# Fitting a minibinder to a DUF3343 protein

A cysteine flanked by serine and glycine sits in a loop of our target, a bacterial DUF3343 domain-containing protein. Nearby lie nonpolar strand residues and a helix bearing histidines and charged side chains.

Target sequence: MRYGVIAFDSTHAAIHAEKRLKARCKVSMMPTPRQITASCGISIRFFPDDLGVVREELAALGSSRLYAIYGIADDGSIHPV

Starting binder, 68 residues: QSERARWSFRQLRRGFRAHRRARRAARARGDDELEAELEEELRDLERLMREFFPDYADEIEDLFGDDD

Here is the predicted structure of the unmutated complex.
């Protein structure tokens, strides 16, 4: 996994998640990759080593149906993690 | 693909409008802290729209002039 991507079902969820995560690890906002169809159009990129922190903070936000976590391989393929 | 980008833009535009409605509701009930938070989030969304979807600049400016 070259980097992780978090997709959200609303822009509110995405912005709130970014505010929490940037206090704990290095993240950046990005356009949602083309392959992810159920999304609000913006996503969060994170380093693979921070996956544990990411999972922890997203669980604290509430229901897991509000987001989905993906890994991006070196060839650009996307897979759930 | 351009159809994918247009779909993503429409989703983000829908989210922007929802944020604006929430800010209006917070203002109406006097929730100053929430209103200020939503104002900041709207500024963030404006910046992201311009950064991510520069080909849609005209539609973005129309959106910001639209009073929902």
């Amino acid at each position: 996994m070259r980097y992780g991507v978090i997709a959200f079902d609303s822009t509110h969820a995405a912005i709130h998640a970014e505010k929490r995560l940037k206090a704990r690890c290095k993240v950046s906002m990005m356009p949602t990759p083309r392959q992810i169809t159920a999304s609000c159009g913006i996503s969060i990129r994170f380093f693979p080593d921070d996956l544990g922190v990411v999972r922890e903070e997203l669980a604290a936000l509430g229901s897991s149906r509000l987001y989905a976590i993906y890994g991006i391989a070196d060839d650009g393929s996307i897979h759930p993690v | 693909q351009s159809e994918r980008a247009r779909w993503s833009f429409r989703q983000l535009r829908r989210g922007f409008r929802a944020h604006r409605r929430a800010r209006r509701a917070a203002r109406a009930r006097g929730d100053d802290e929430l209103e200020a938070e939503l104002e900041e989030e709207l500024r963030d969304l404006e910046r992201l729209m311009r950064e991510f979807f520069p080909d849609y600049a005209d539609e973005i400016e129309d959106l910001f002039g639209d009073d929902d």

Every gain, loss or tie described here is a computed estimate, as is every structure; nothing is measured. Each candidate is made from, and compared with, the best design so far, called the reference. Numbered residues belong to the binder unless marked as the target's.

## Facing the target helix

The starting binder has no reliably predicted position on the target. What happens with methionine in place of Leu12 in helix 1, plus aspartate in place of Glu37 and glutamine in place of Glu41 in helix 2?

Result: The predicted effect is neutral, and the reference stays. Placement remains uncertain, leaving no contacts to interpret.

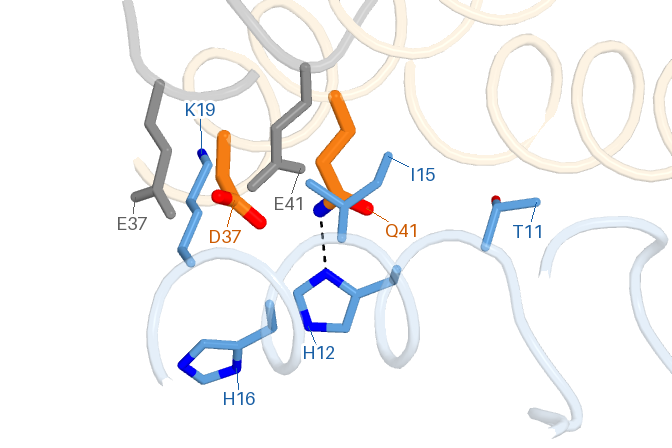
Glutamine in place of Glu41 and aspartate in place of Glu37 near target His16 and Lys19, with old side chains gray, new ones orange and target residues blue. Each close-up shows one of several predicted models, with close polar atoms joined by dashes; the text counts only contacts that most of the models share.

What about three substitutions in helix 2: arginine in place of Glu41, aspartate in place of Leu48 and methionine in place of Phe52?

Result: This candidate scores below the reference. Neither has a dependable pose, so contacts cannot say why.

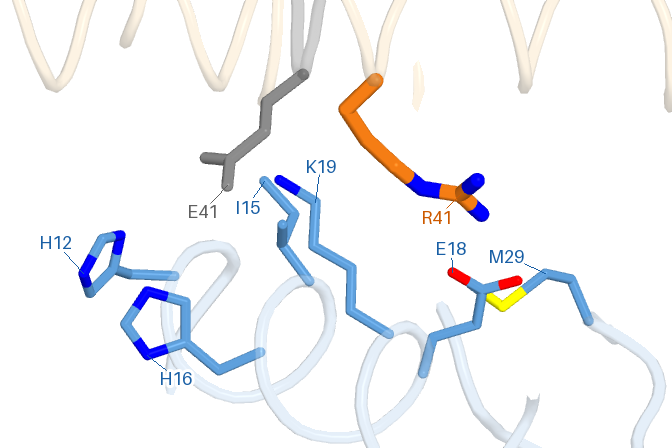
Arginine in place of Glu41, with target His16, Glu18 and Lys19.

Suppose we put tyrosine in place of His19 in helix 1 and aspartate in place of Glu41?

Result: The predicted effect is strongly positive, and this becomes the reference. A defined pose appears, with Tyr19 against target His12 and Ile15, and Asp41 touching and hydrogen-bonding to target His16. The larger ring and shorter acid plausibly grip the target helix together, though their contributions cannot be separated.

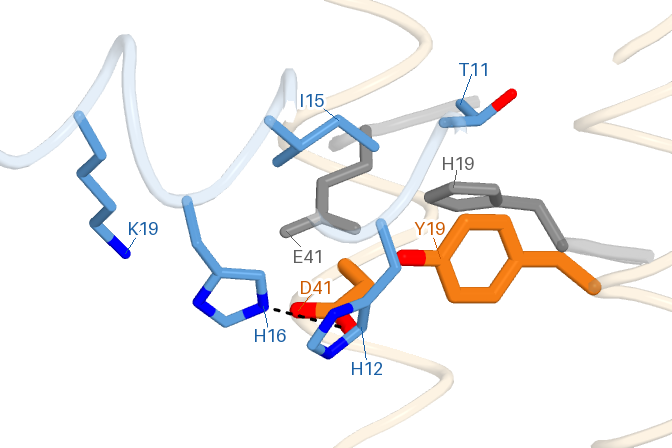
Tyrosine in place of His19 and aspartate in place of Glu41, with target His12, Ile15 and His16.

## Across the helix and strands

Leu48 now rests on target Ile15 and Glu18, Phe52 covers target Met29, Met30, Pro31 and Ile42, and Glu37 makes no lasting contact. What follows from aspartate in place of Glu37, alanine in place of Leu48 and valine in place of Phe52?

Result: The candidate scores far below the reference and loses its defined pose. The smaller side chains probably leave nonpolar surface poorly covered.

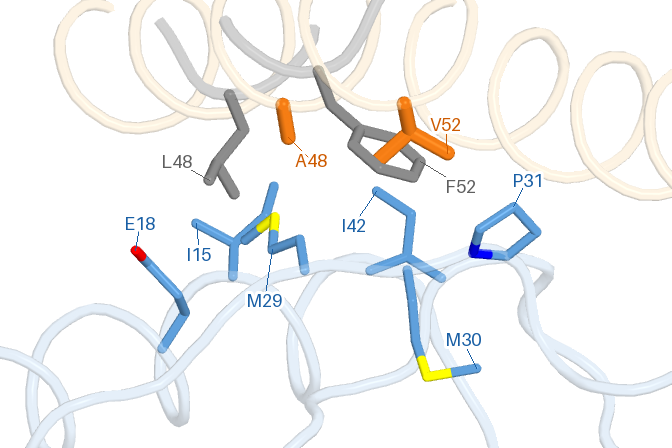
Valine in place of Phe52 and alanine in place of Leu48, with target Ile15, Met29 and Ile42.

Asp41 hydrogen-bonds to target His16, while Asp44, a turn along, touches target Ile15 and forms a salt bridge with target Lys19. How does the binder fare with asparagine in place of Asp41 and methionine in place of Asp44?

Result: The predicted effect is strongly negative. Asn41 hydrogen-bonds to target Lys19 instead, Met44 touches only target Ile15, and Ser8 loses its bond to the target backbone. Removing both acids may suit this histidine- and lysine-bearing patch poorly, but neither substitution can be blamed alone.

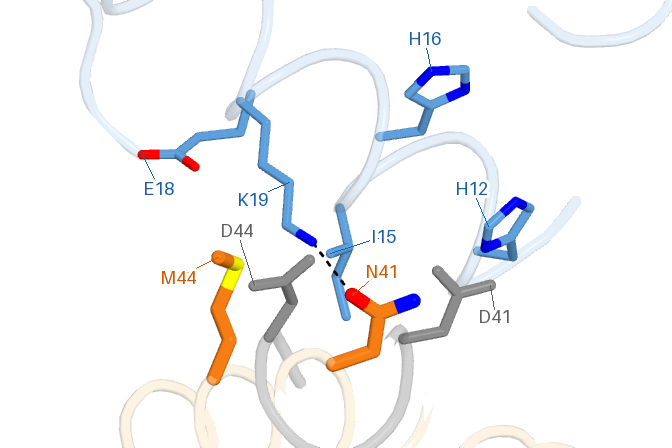
Methionine in place of Asp44 and asparagine in place of Asp41, with target Ile15, His16 and Lys19.

Leu45 lies against target Thr11 and Ile15, and Leu48 against target Ile15 and Glu18. What do you expect from phenylalanine in place of Leu45, tyrosine in place of Leu48 and alanine in place of the unengaged Glu37?

Result: It scores far below the reference, with no trustworthy placement. The rigid rings may crowd a space that accommodates leucines.

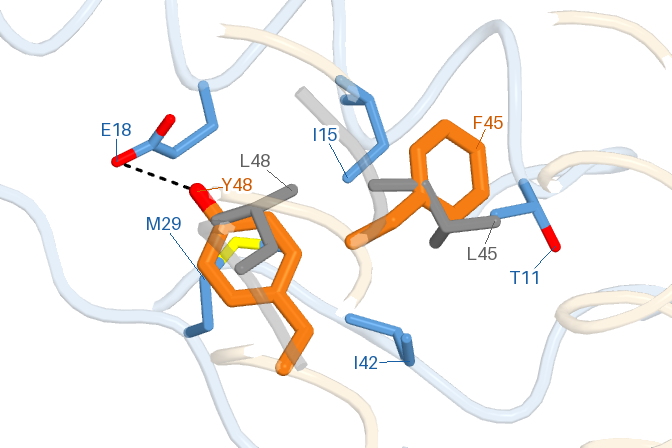
Tyrosine in place of Leu48 and phenylalanine in place of Leu45, with target Thr11, Ile15 and Glu18.

Tyr19 meets target His12 and Ile15, whereas the terminal Gln1 has no regular partner. What comes of methionine in place of Gln1 and phenylalanine in place of Tyr19?

Result: The predicted effect is negative. Phe19 keeps both partners and adds target Thr11, while target Ile15 trades contact with binder Leu45 for binder Asp41. Tyrosine's hydroxyl may suit this partly polar spot, but the contacts offer no clear explanation.

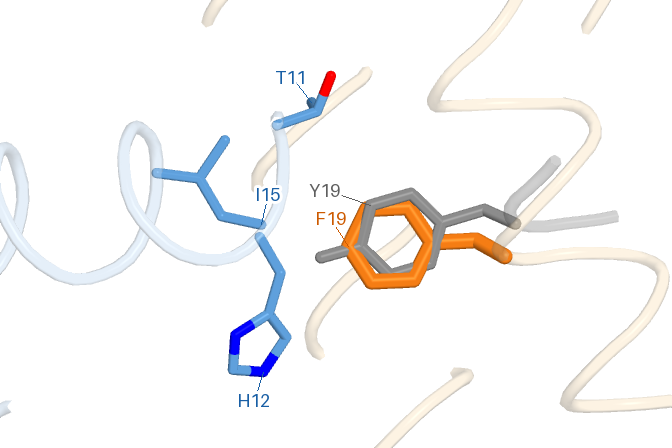
Phenylalanine in place of Tyr19, with target Thr11, His12 and Ile15.

## Along the cysteine loop

In helix 1, Arg4 hydrogen-bonds to the backbone of target Thr32 and Pro33 and lies against target Pro31 and the similarly charged Arg34. Ser8 touches target Pro31 and bonds to the backbone of target Gly41, which binder Gln11 also contacts. What if asparagine stands in place of each of Arg4, Ser8 and Gln11?

Result: The candidate scores above the reference and replaces it. Asn4 and Asn8 hydrogen-bond to the target backbone at Thr32, and Asn11 does so at target Ser39. Leu12 gains a backbone-to-backbone bond with target Cys40, and Asp41 a salt bridge with target Lys19. Short amides suit exposed backbone, and relief of charge repulsion probably helps too.

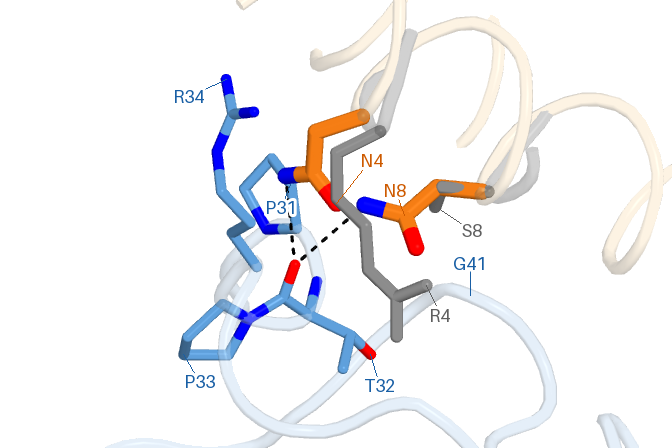
Asparagine in place of Arg4 and Ser8 near target Thr32, Arg34 and Gly41, with the old binder overlaid on the new pose.

Asn4 and Asn8 now hold target Thr32, and Tyr19 touches target Thr11, His12 and Ile15. Where do arginine in place of Asn4, serine in place of Asn8 and histidine in place of Tyr19 take us?

Result: The predicted effect is large and negative. Arg4 again approaches the positive target Arg34, Asn11 and Leu12 lose their hydrogen bonds to the loop, and His19 reaches only target His12. The cost may come from both patches.

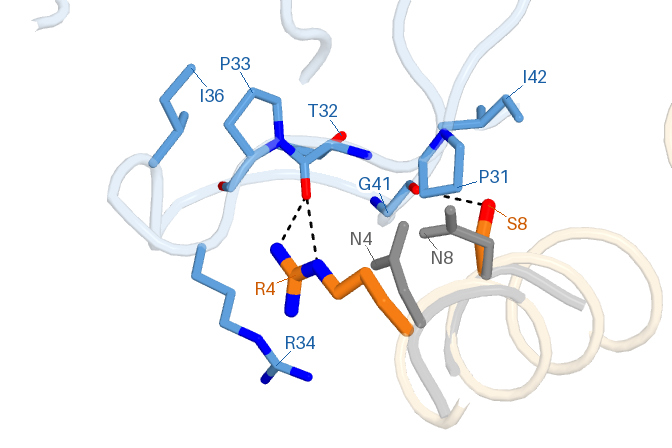
Arginine in place of Asn4 and serine in place of Asn8 near target Thr32 and Arg34, with the old binder overlaid on the new pose.

Asn8 nestles against target Thr32 and Gly41, while Glu37 just grazes target His16. How about glutamate in place of Asn8 and aspartate in place of Glu37?

Result: This scores far below the reference, and its pose is unresolved. Glutamate is longer and, when charged, cannot donate a side-chain hydrogen bond, a likely mismatch beside backbone carbonyls.

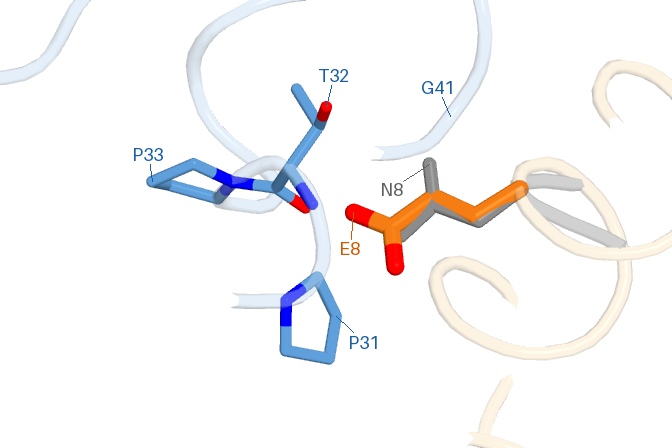
Glutamate in place of Asn8, overlaid on the earlier pose near target Thr32 and Gly41.

## Where strands meet loop

Phe52 covers target Met29, Met30, Pro31 and Ile42. What does leucine in place of Phe52 do by itself?

Result: The predicted effect is positive, giving a new reference. Leu52 keeps the same partners, and the gain comes despite Arg47 now lying near the positive target Lys22. Leucine may fit this nonpolar patch more snugly than a flat ring, although the unchanged partners do not establish that.

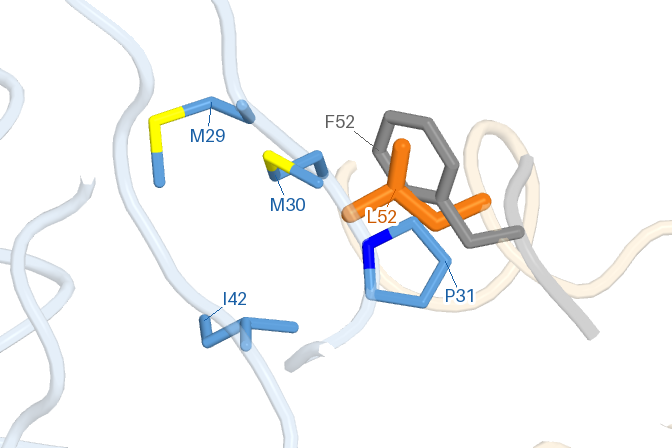
Leucine in place of Phe52, with target Met29, Met30, Pro31 and Ile42.

Neither Trp7 nor Arg17, both in helix 1, now touches the target consistently. What happens with arginine in place of Trp7 and histidine in place of Arg17?

Result: The pair scores above the reference and is carried forward. Arg7 hydrogen-bonds to the backbone of target Pro33 and Ile36, while His17 finds no partner. Arginine's long reach to backbone carbonyls is the likelier explanation, though it is not tested alone.

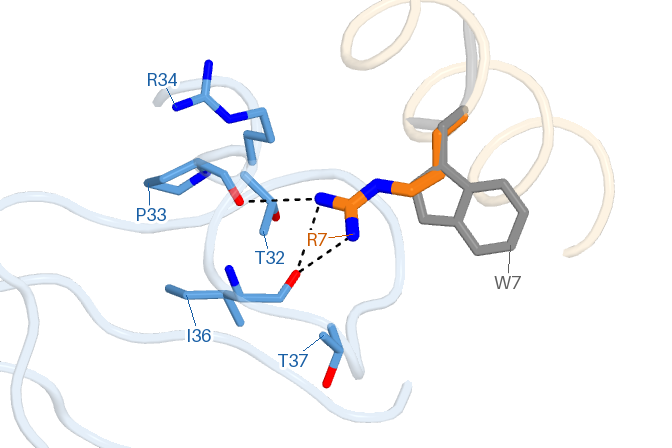
Arginine in place of Trp7, with target Pro33, Arg34 and Ile36.

Asn4 bonds to target Thr32, Asp41 engages target His16 and Lys19, and Leu52 sits on the strands. What is your guess for phenylalanine in place of Asn4, glutamate in place of Asp41 and arginine in place of Leu52?

Result: A strongly negative predicted effect comes with an uncertain pose. Each substitution could contribute, by removing a hydrogen-bonding amide, lengthening the acid or putting charge on nonpolar surface.

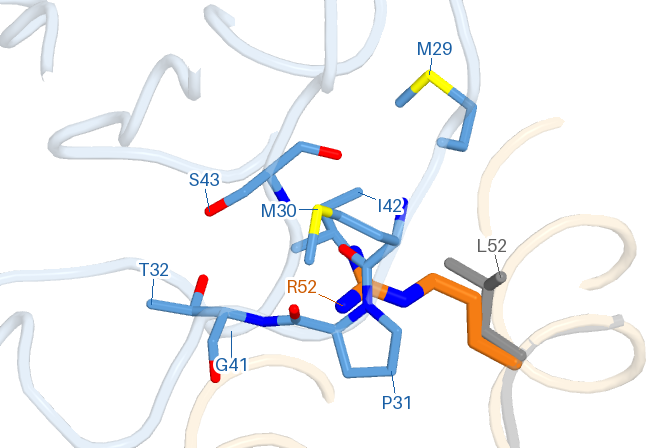
Arginine in place of Leu52, overlaid on the earlier pose near target Met29, Pro31 and Ile42.

Leu12 bonds through its backbone to target Cys40 and touches target Gly41 and Ile42. Phe53, in a loop, meets target Pro31, and Glu33 in helix 2 has no steady partner. What about methionine in place of Leu12, alanine in place of Glu33 and leucine in place of Phe53?

Result: The candidate scores about level with the reference, which stays. Met12 keeps the packing without the backbone bond, Leu53 disengages, and Leu45 picks up target Thr11. The lost contacts seem dispensable or compensated.

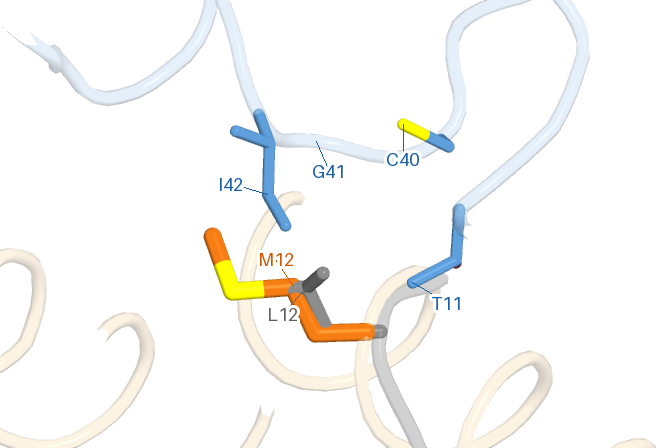
Methionine in place of Leu12, with target Cys40, Gly41 and Ile42.

## Around the charged side of the helix

Asp44 touches target Ile15 and pairs with target Lys19, while Ala28 in helix 1 makes no regular contact. What follows from arginine in place of Ala28 and threonine in place of Asp44?

Result: The predicted effect is neutral, and neither is kept. Arg28 stays unengaged and Thr44 still meets target Ile15. Salt bridges from positions 40 and 44 to target Lys19 disappear, suggesting that they add little, or that Leu45's new contact with target Thr11 offsets them.

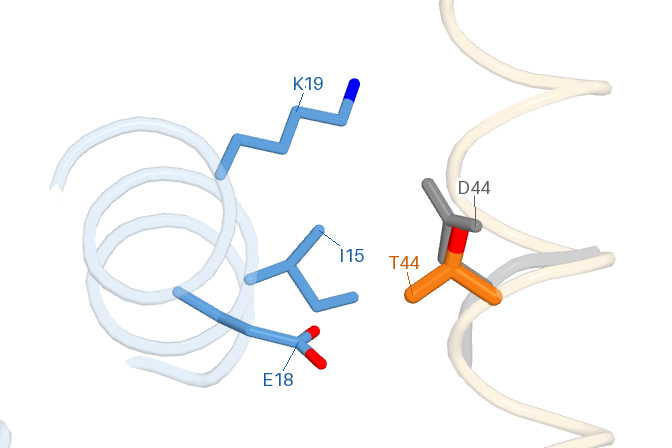
Threonine in place of Asp44, with target Ile15, Glu18 and Lys19.

Asn11 bonds to target Ser39 and touches target Cys40, Arg47 pairs with target Glu18 near target Lys22, and Leu48 now rests on target Met29. How do aspartate in place of Asn11, tryptophan in place of Arg47 and methionine in place of Leu48 fare?

Result: Together they score far below the reference, and the binder cannot be placed reliably. Losing a hydrogen-bond donor, losing a salt bridge and reshaping the packing are all possible causes.

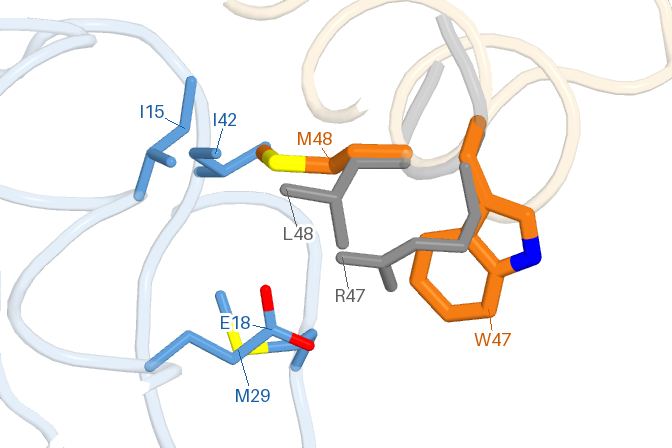
Methionine in place of Leu48 and tryptophan in place of Arg47, overlaid on the earlier pose near target Glu18 and Met29.

Asp44 still contacts target Ile15 and Lys19, and Asp62 in helix 3 has no lasting partner. What if threonine in place of Asp44 comes with alanine in place of Asp62?

Result: It scores roughly even with the reference and is not adopted. Again Thr44 touches target Ile15, the same salt bridges vanish and Leu45 meets target Thr11, strengthening the inference that position 44 needs no charge.

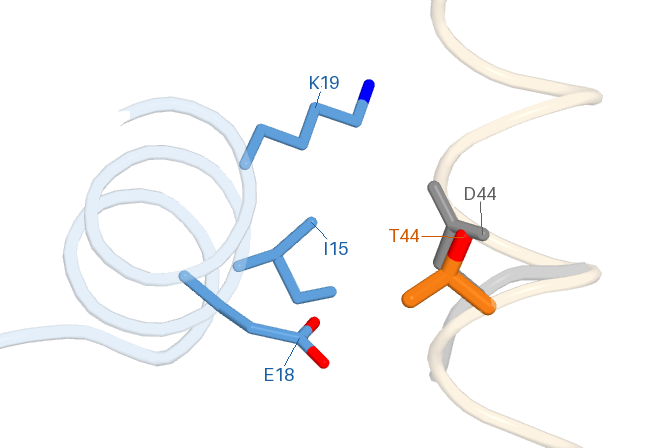
Threonine in place of Asp44, beside target Ile15 and Lys19.

## The whole interface

The best design is the candidate that introduces Arg7 and His17. It also carries Asn4, Asn8, Asn11, Tyr19, Asp41 and Leu52, scores far above the start and has a confidently predicted interface.

Final sequence: QSENARRNFRNLRRGFHAYRRARRAARARGDDELEAELEEDLRDLERLMRELFPDYADEIEDLFGDDD

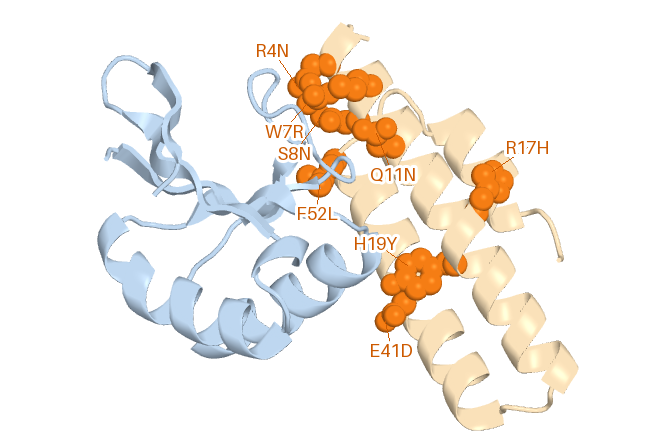
The final complex, with the target pale blue, the binder pale orange and side chains that differ from the start as orange spheres.

So what does this target want? Along its cysteine loop, the predictions favor side chains that hydrogen-bond to backbone: short amides at binder positions 4, 8 and 11, and arginine at 7. Against its helix, they favor tyrosine at 19 together with aspartate at 41, while 44 tolerates threonine. Over its strands, they favor medium-sized nonpolar side chains, with leucine at 48 and 52. Only leucine at 52 is supported by a lone substitution.

The predictions argue against acids at 8 and 11, positive charge at 4 beside target Arg34, small or charged residues at 48 and 52, and aromatic rings at 45 and 48. Each of these cautions is inferred from substitutions made in combination.